User: What is the target, and where does the binder sit on it?

Target sequence: MIDLQLEQSQIALSHTLSGEFTWQPDNPDKEPKSAKVSMAWFTEGRGTRDYQTVVSQSIEPERLLKFRQRPFEFQLAVPYDAPLTYNGHMFRLMWEVEVRIVFPGIFRPKEKVTQIIQVVPH

Starting binder: GVEEEVREFFKQVFGLSDESIEKIVEKLRKEIDEVRNADEGERDKKIDKLVKKMRKLMMEILQ

Co-folded model of the target and the binder:
């Protein structure tokens, strides 16, 4: 289980979003293969959905295991030239923060959590 | 209308100047006109085509 907490749900361009997560493994015997916290925007509404990761922070499995059951703090910088959140009729542009932990296996089992954020003008 | 929604999208999402917005709208002129002139049965298809091209232009701006 991943519990994600962001310091704020709205952030301006060029600012840094701070947050933390705690991880309590569903299966304590399985060690993670990789982990990442990321910020992405995606489109919703008419047409094909786009999803673009704009910033991410890889977490070494050894660090993740040391922080098991303790808060893992992170900071993600919003690029200056990123698109803003837009809630239009035909087309929406949305943003999220994702924490993803991947485990070994043929089907690449994973744990993930996402939270919607708003990206606003500076 | 449809043209106003296109203009507002690029203005709000990217903060573009009026000059840049006019250039984008001219690139989308055909698709905007097709939506405006479409019969009810065709309008959804024309909107999907417009949105697809808007996406291409958006990705070019982000490049």

Advisor: The target is an arrestin-like N-terminal domain-containing protein from an unclassified Picosynechococcus, possibly just one domain of it. Its site combines loop residues, including R46, P83, Y86, M90 and F91, with strand residues such as W41, T43 and D50. The 63-residue minibinder meets it with helices 1 and 3. All structures and binding effects here are computed predictions, not experimental findings.

User: Trial 1 swaps F to M at position 9 in binder helix 1, where F9 rests against target Y86 and F91. Is binding predicted to drop?

Advisor: No, it's predicted to stay about level. M9 touches both rings, though binder V51 loses target F91. Methionine seems a fair hydrophobic substitute, but the start remains the running best.

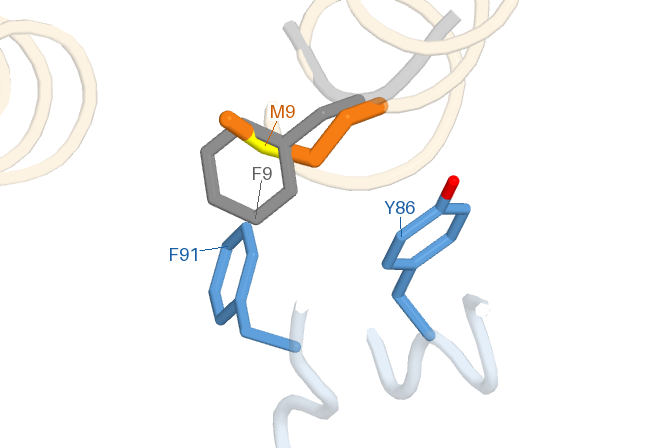
F to M at position 9 beside target Y86 and F91, with the old side chain gray, the new one orange and target residues blue. These views use one predicted model apiece and draw its polar contacts as dashes; only those that persist from model to model count as bonds in the text.

User: Trial 2 swaps that same ring, F to L at position 9. Is that a gain or a loss for binding?

Advisor: A predicted loss, so F9 stays. No reliable pose emerges to explain it. Perhaps branched leucine fits the target's aromatic rings less well than flat phenylalanine or flexible methionine.

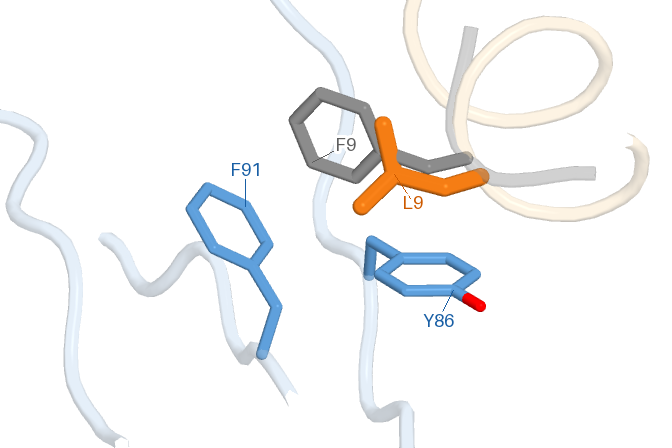
F to L at position 9, with target Y86 and F91.

User: Trial 3 pairs V to T at position 13 with E to Q at position 22. Binder V13 touches target P83 and Y86 and hydrogen-bonds to L84, backbone to backbone. Binder E22, in helix 2, has no steady contact. How does affinity change?

Advisor: It is predicted to fall, and neither swap is kept. The binder's placement becomes uncertain. A hydroxyl may suit that nonpolar patch poorly, but the two effects cannot be separated.

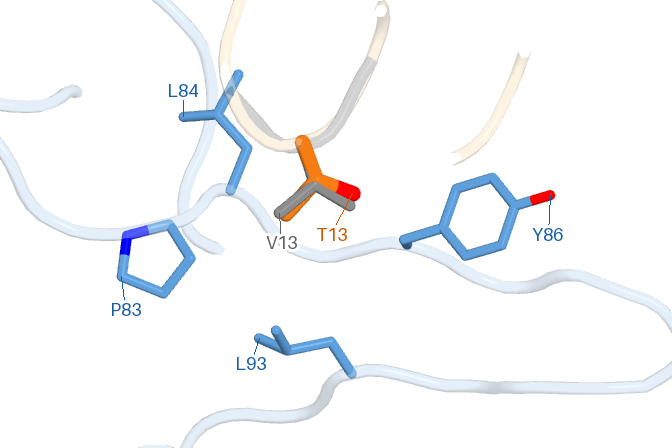
V to T at position 13, with target P83, L84, Y86 and L93.

User: Trial 4 combines F to V at position 9, facing target Y86 and F91, with D to Q at position 48, where helix 3 forms a salt bridge to target R46. Does this strengthen or weaken the complex?

Advisor: It weakens the modelled complex, so both are dropped. There is no dependable pose; less aromatic packing, the missing charge or both could be responsible.

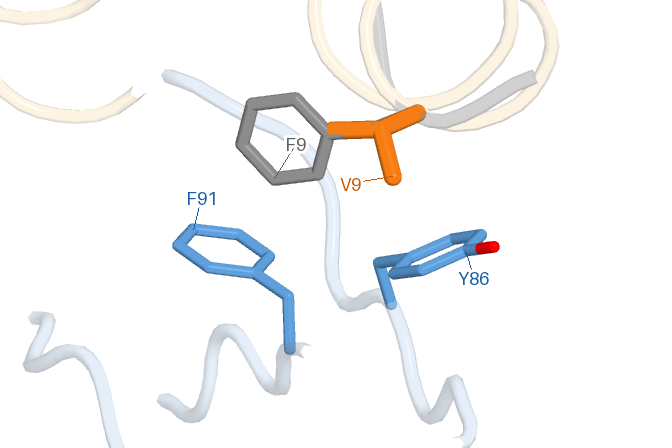
F to V at position 9, with target Y86 and F91.

User: Trial 5 swaps Q to V at position 12, where helix 1 lies against target Y86. Does the association become less stable?

Advisor: No, it's predicted to become more stable, making this the running best. V12 still touches target Y86, and binder E8 now packs against that tyrosine and hydrogen-bonds to it. Valine plausibly offers the ring a compact nonpolar surface while leaving room for E8.

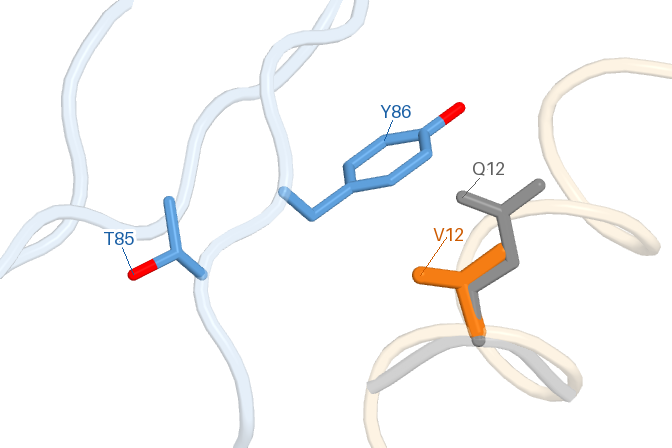
Q to V at position 12, with target T85 and Y86.

User: Assume trial 6 introduces F to I at position 9 and L to V at position 62. At the start, binder F9 touches target Y86 and F91, and binder L62, in helix 3, touches target W41 and P83. Is binding predicted to drop?

Advisor: Yes, it's predicted to drop, and neither carries forward. No trustworthy pose results. Both replacements branch near the backbone, which helices tend to disfavor, and either might also pack less well.

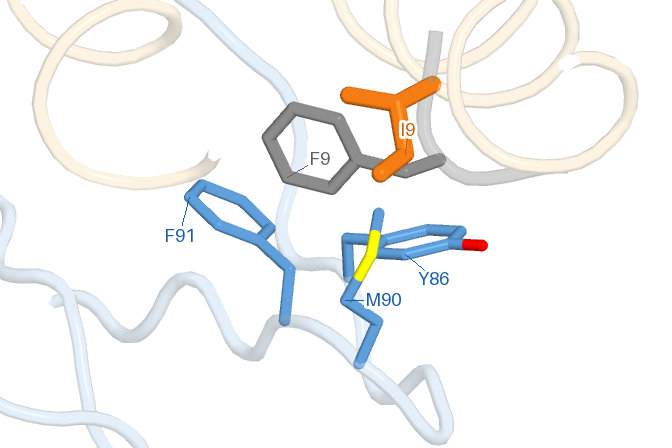
F to I at position 9, with target Y86, M90 and F91.

User: Trial 7 makes V to A at position 6 and V to L at position 51. Binder V6, in helix 1, grazes target M90; binder V51, in helix 3, contacts target R46, M90 and F91. Gain or loss?

Advisor: A predicted gain, and both join the running best. A6 has no steady contact, while L51 keeps the same partners. Leucine may fill the space better, and both new residues favor helices more than valine does, so neither gets sole credit.

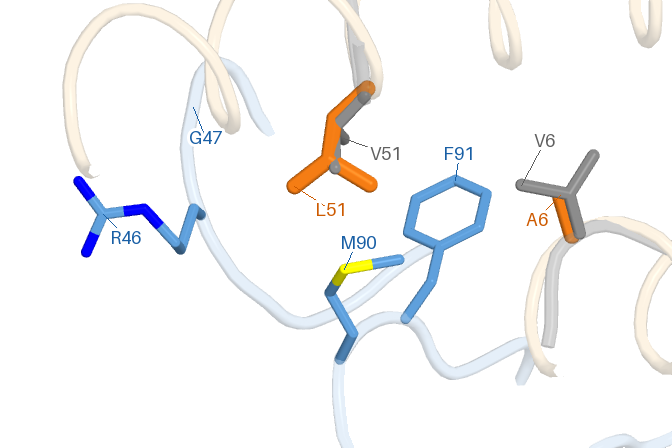
V to L at position 51 and V to A at position 6, with target R46, G47, M90 and F91.

User: Trial 8 tries E to V at position 8 and L to I at position 51. Binder E8 hydrogen-bonds to target Y86, and binder L51 meets target R46, M90 and F91. How does affinity change?

Advisor: The pair is expected to lower it, so the running best stands. V8 touches target Y86 without the hydrogen bond, and I51 keeps leucine's partners. Binder M58 gains target F91, but binder E5 loses target G88 and its bond to the F91 backbone. The lost hydrogen bonds may explain the decline.

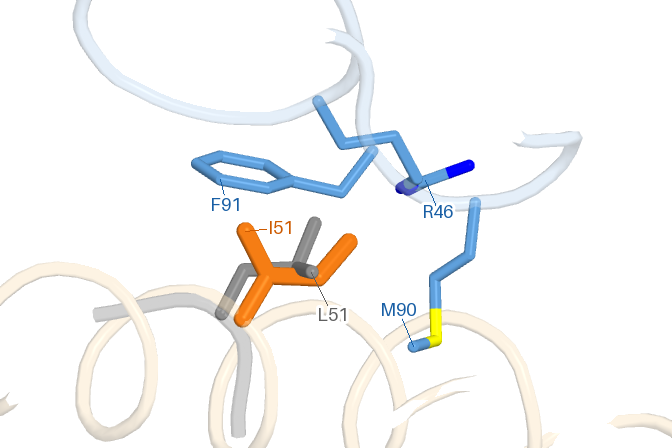
L to I at position 51, with target R46, M90 and F91.

User: Trial 9 swaps R to A at position 55 in helix 3. The arginine forms a salt bridge with target D50, touches F91 and hydrogen-bonds to the backbone of target R46 and T48. Does this strengthen or weaken the complex?

Advisor: It strengthens the modelled complex and becomes the running best. A55 only brushes target T43. Binder E5 gains packing against target Y86 and F91, and binder V13 reaches target L93. Meanwhile binder D48 loses its salt bridge, and L51 loses target R46 and M90. The binder may settle in a way that favors helix 1, though these mixed changes give no clear explanation.

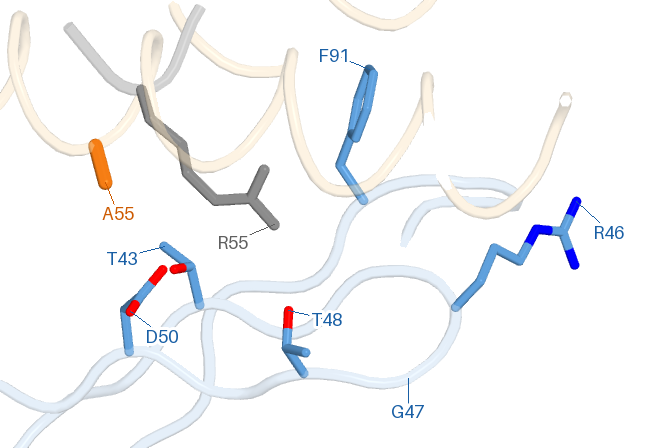
R to A at position 55, with target T43, R46, T48, D50 and F91.

User: Trial 10 combines V to F at position 12, against target Y86, with M to S at position 59, where helix 3 meets target W41 and Q52. Is the association less stable?

Advisor: Yes, it's predicted to be less stable, and both are discarded. F12 still contacts target Y86, but S59 merely skims target Q52. Binder L62 gains target W41, while binder E5 loses target Y86. Serine may be too small, or phenylalanine too bulky.

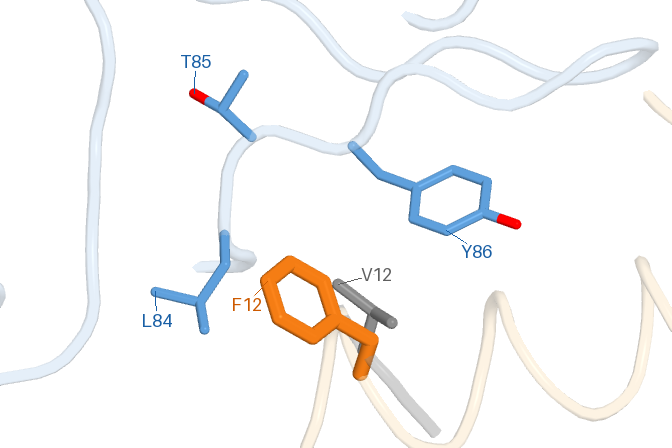
V to F at position 12, with target L84, T85 and Y86.

User: Assume trial 11 introduces E to Q at position 5 in helix 1. The glutamate touches target Y86 and G88 through F91, hydrogen-bonding to the backbone of H89, M90 and F91. Is binding predicted to drop?

Advisor: Yes, it's predicted to drop, so E5 stays. Q5 touches target M90 and F91 but bonds only to M90. Despite some new contacts along helix 3, binder D48 loses its bonds to the backbone of target R46 and G47. A carboxylate probably accepts the loop's backbone hydrogen bonds better than an amide does.

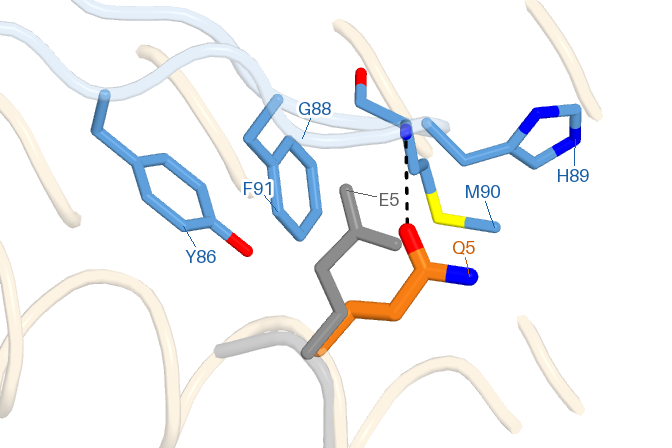
E to Q at position 5, with target Y86 and G88 through F91.

User: Trial 12 makes G to F at position 1 and L to Q at position 51. The binder's terminal G1 grazes target M90, and its L51 now sits against target T43, E44 and F91. Gain or loss?

Advisor: A large predicted loss, and neither is kept. F1 still only grazes target M90. Q51 hydrogen-bonds to target T43 and touches F91, but binder I47 loses target F91 and binder V13 loses target L93. Burying a polar amide is a plausible cost, though that swap is not isolated.

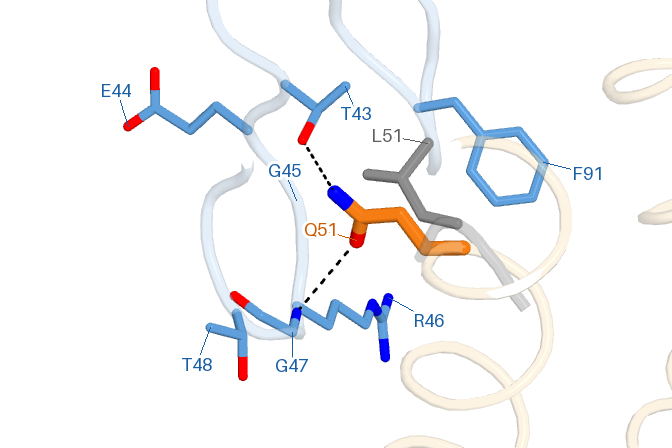
L to Q at position 51, with target T43, E44 and F91.

User: Trial 13 makes V to A at position 13 and F to A at position 14. Both helix 1 residues touch target P83; V13 also contacts target Y86 and L93 and bonds to the L84 backbone. How does affinity change?

Advisor: It is predicted to rise, and both enter the running best. A13 keeps just the backbone bond, and A14 has no steady contact. Binder F9 trades target F91 for T43, binder L62 gains target A82, and binder M58 loses target W41 and L93. These contacts don't readily explain the gain; alanine may stabilize the helix or ease its fit.

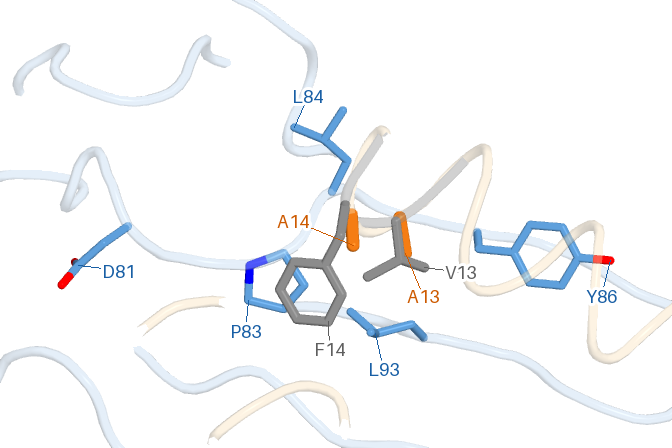
V to A at position 13 and F to A at position 14, with target P83, L84, Y86 and L93.

User: Trial 14 changes helix 3 with M to Y at position 58, against target P83, and M to T at position 59, against target W41 and Q52. Does this strengthen or weaken the complex?

Advisor: It is predicted to weaken it greatly, so both methionines stay. No reliable pose remains. Their flexible chains may follow this surface better than a rigid ring or a short polar branch.

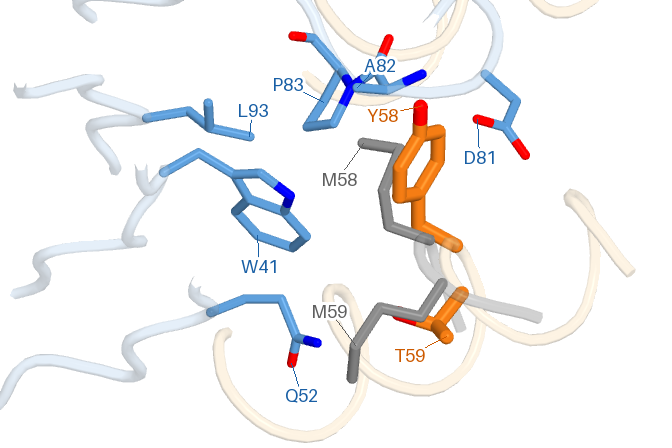
M to Y at position 58 and M to T at position 59, with target W41, Q52, P83 and L93.

User: Trial 15 swaps L to M at position 50, where binder helix 3 touches target F91. Does the association become less stable?

Advisor: No, computed stability is about the same, and the running best keeps L50. M50 also touches target F91, suggesting that either hydrophobic chain serves.

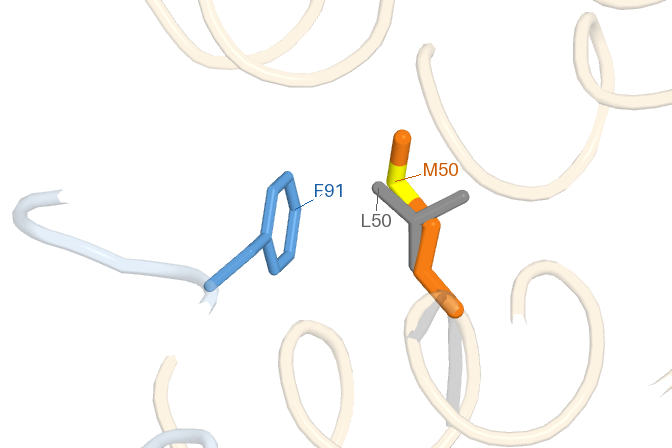
L to M at position 50, with target F91.

User: Assume trial 16 introduces E to K at position 5, replacing the glutamate bonded to the backbone of target H89, M90 and F91. Is binding predicted to drop?

Advisor: No, it's predicted to stay about level, and E5 is retained. K5 loses those bonds but lies against target M90 and F91. Its long hydrocarbon stem may compensate in a way glutamine cannot, though the contacts don't establish that. A negative charge appears not to be essential here.

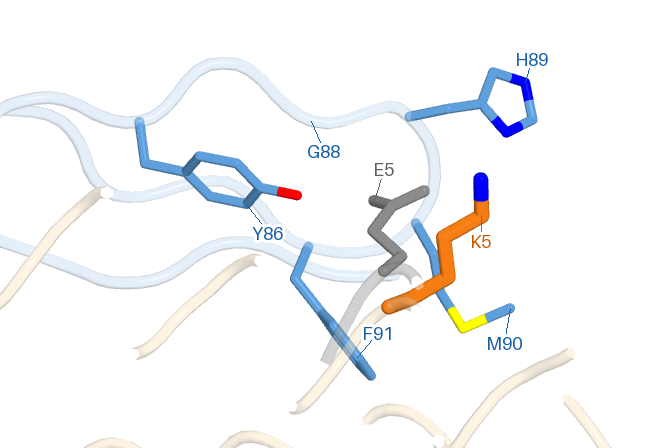
E to K at position 5, with target Y86 and G88 through F91.

User: Trial 17 pairs S to Q at position 20 with A to R at position 55. Binder S20, in helix 2, has no steady contact, and A55 brushes target W41 and T43. Gain or loss?

Advisor: A predicted gain, and both carry forward. Q20 stays off the interface. R55 packs against target W41, T43 and D50, forms a salt bridge with D50, and hydrogen-bonds to T43 and the backbone of D50 and Y51. Binder M58 regains target W41 and L93. The arginine removed in trial 9 reached toward target R46 and T48, so the intervening swaps may allow it a better seat, although Q20 could contribute too.

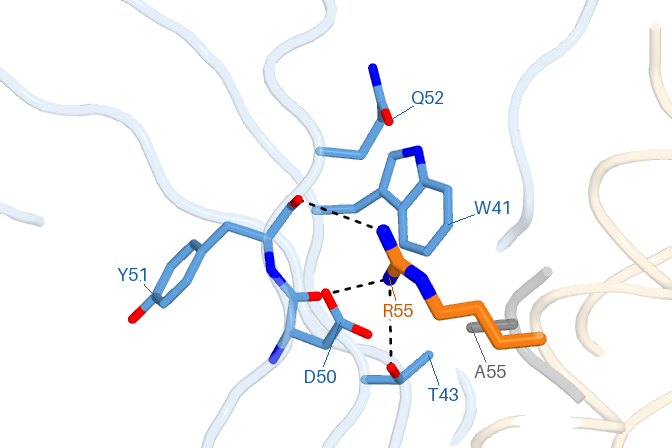
A to R at position 55, with target W41, T43, D50, Y51 and Q52.

User: Which design is best overall?

Advisor: The one from trial 17, predicted to bind far better than the start, with a confidently modelled interface. It differs from the start by A6, V12, A13, A14, Q20 and L51.

Final sequence: GVEEEAREFFKVAAGLSDEQIEKIVEKLRKEIDEVRNADEGERDKKIDKLLKKMRKLMMEILQ

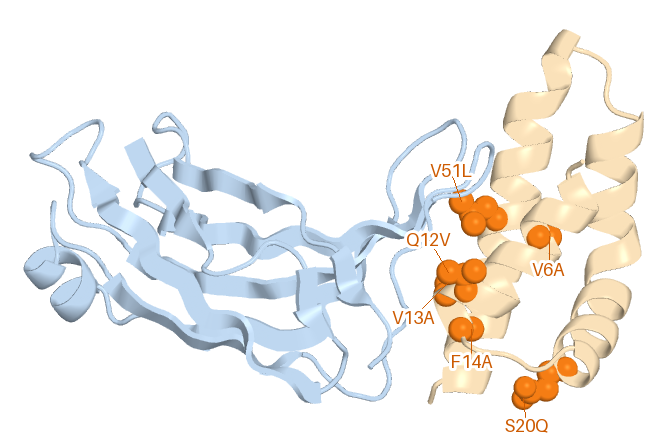
The whole final complex, with the target pale blue, the binder pale orange and side chains that differ from the start as orange spheres.

User: What does this target want from a binder?

Advisor: The predictions favor hydrophobic cover for its aromatic residues, edged with hydrogen bonds. On binder helix 1, that means phenylalanine or methionine at 9, compact V12 and hydrogen-bonding E8 around target Y86. Binder E5 grips the backbone of target H89 through F91, though lysine does about as well. Alanines at 13 and 14 are favored as a pair, preserving the backbone bond to target L84.

On helix 3, the predictions favor nonpolar I47, L50, L51 and M54 around target F91, acidic D44 and D48 beside target R46, and M58, M59 and L62 across the target's W41 and P83 patch. Arginine at 55 appears useful when it can reach target W41 and T43 as well as D50.

They disfavor leucine at binder position 9 and glutamine at 5. With less certainty, because these swaps come in pairs, they also argue against valine or isoleucine at 9, polar residues at 13 or 51, bulky rings at 12 or 58, short polar residues at 59, and losing the hydrogen bond at 8.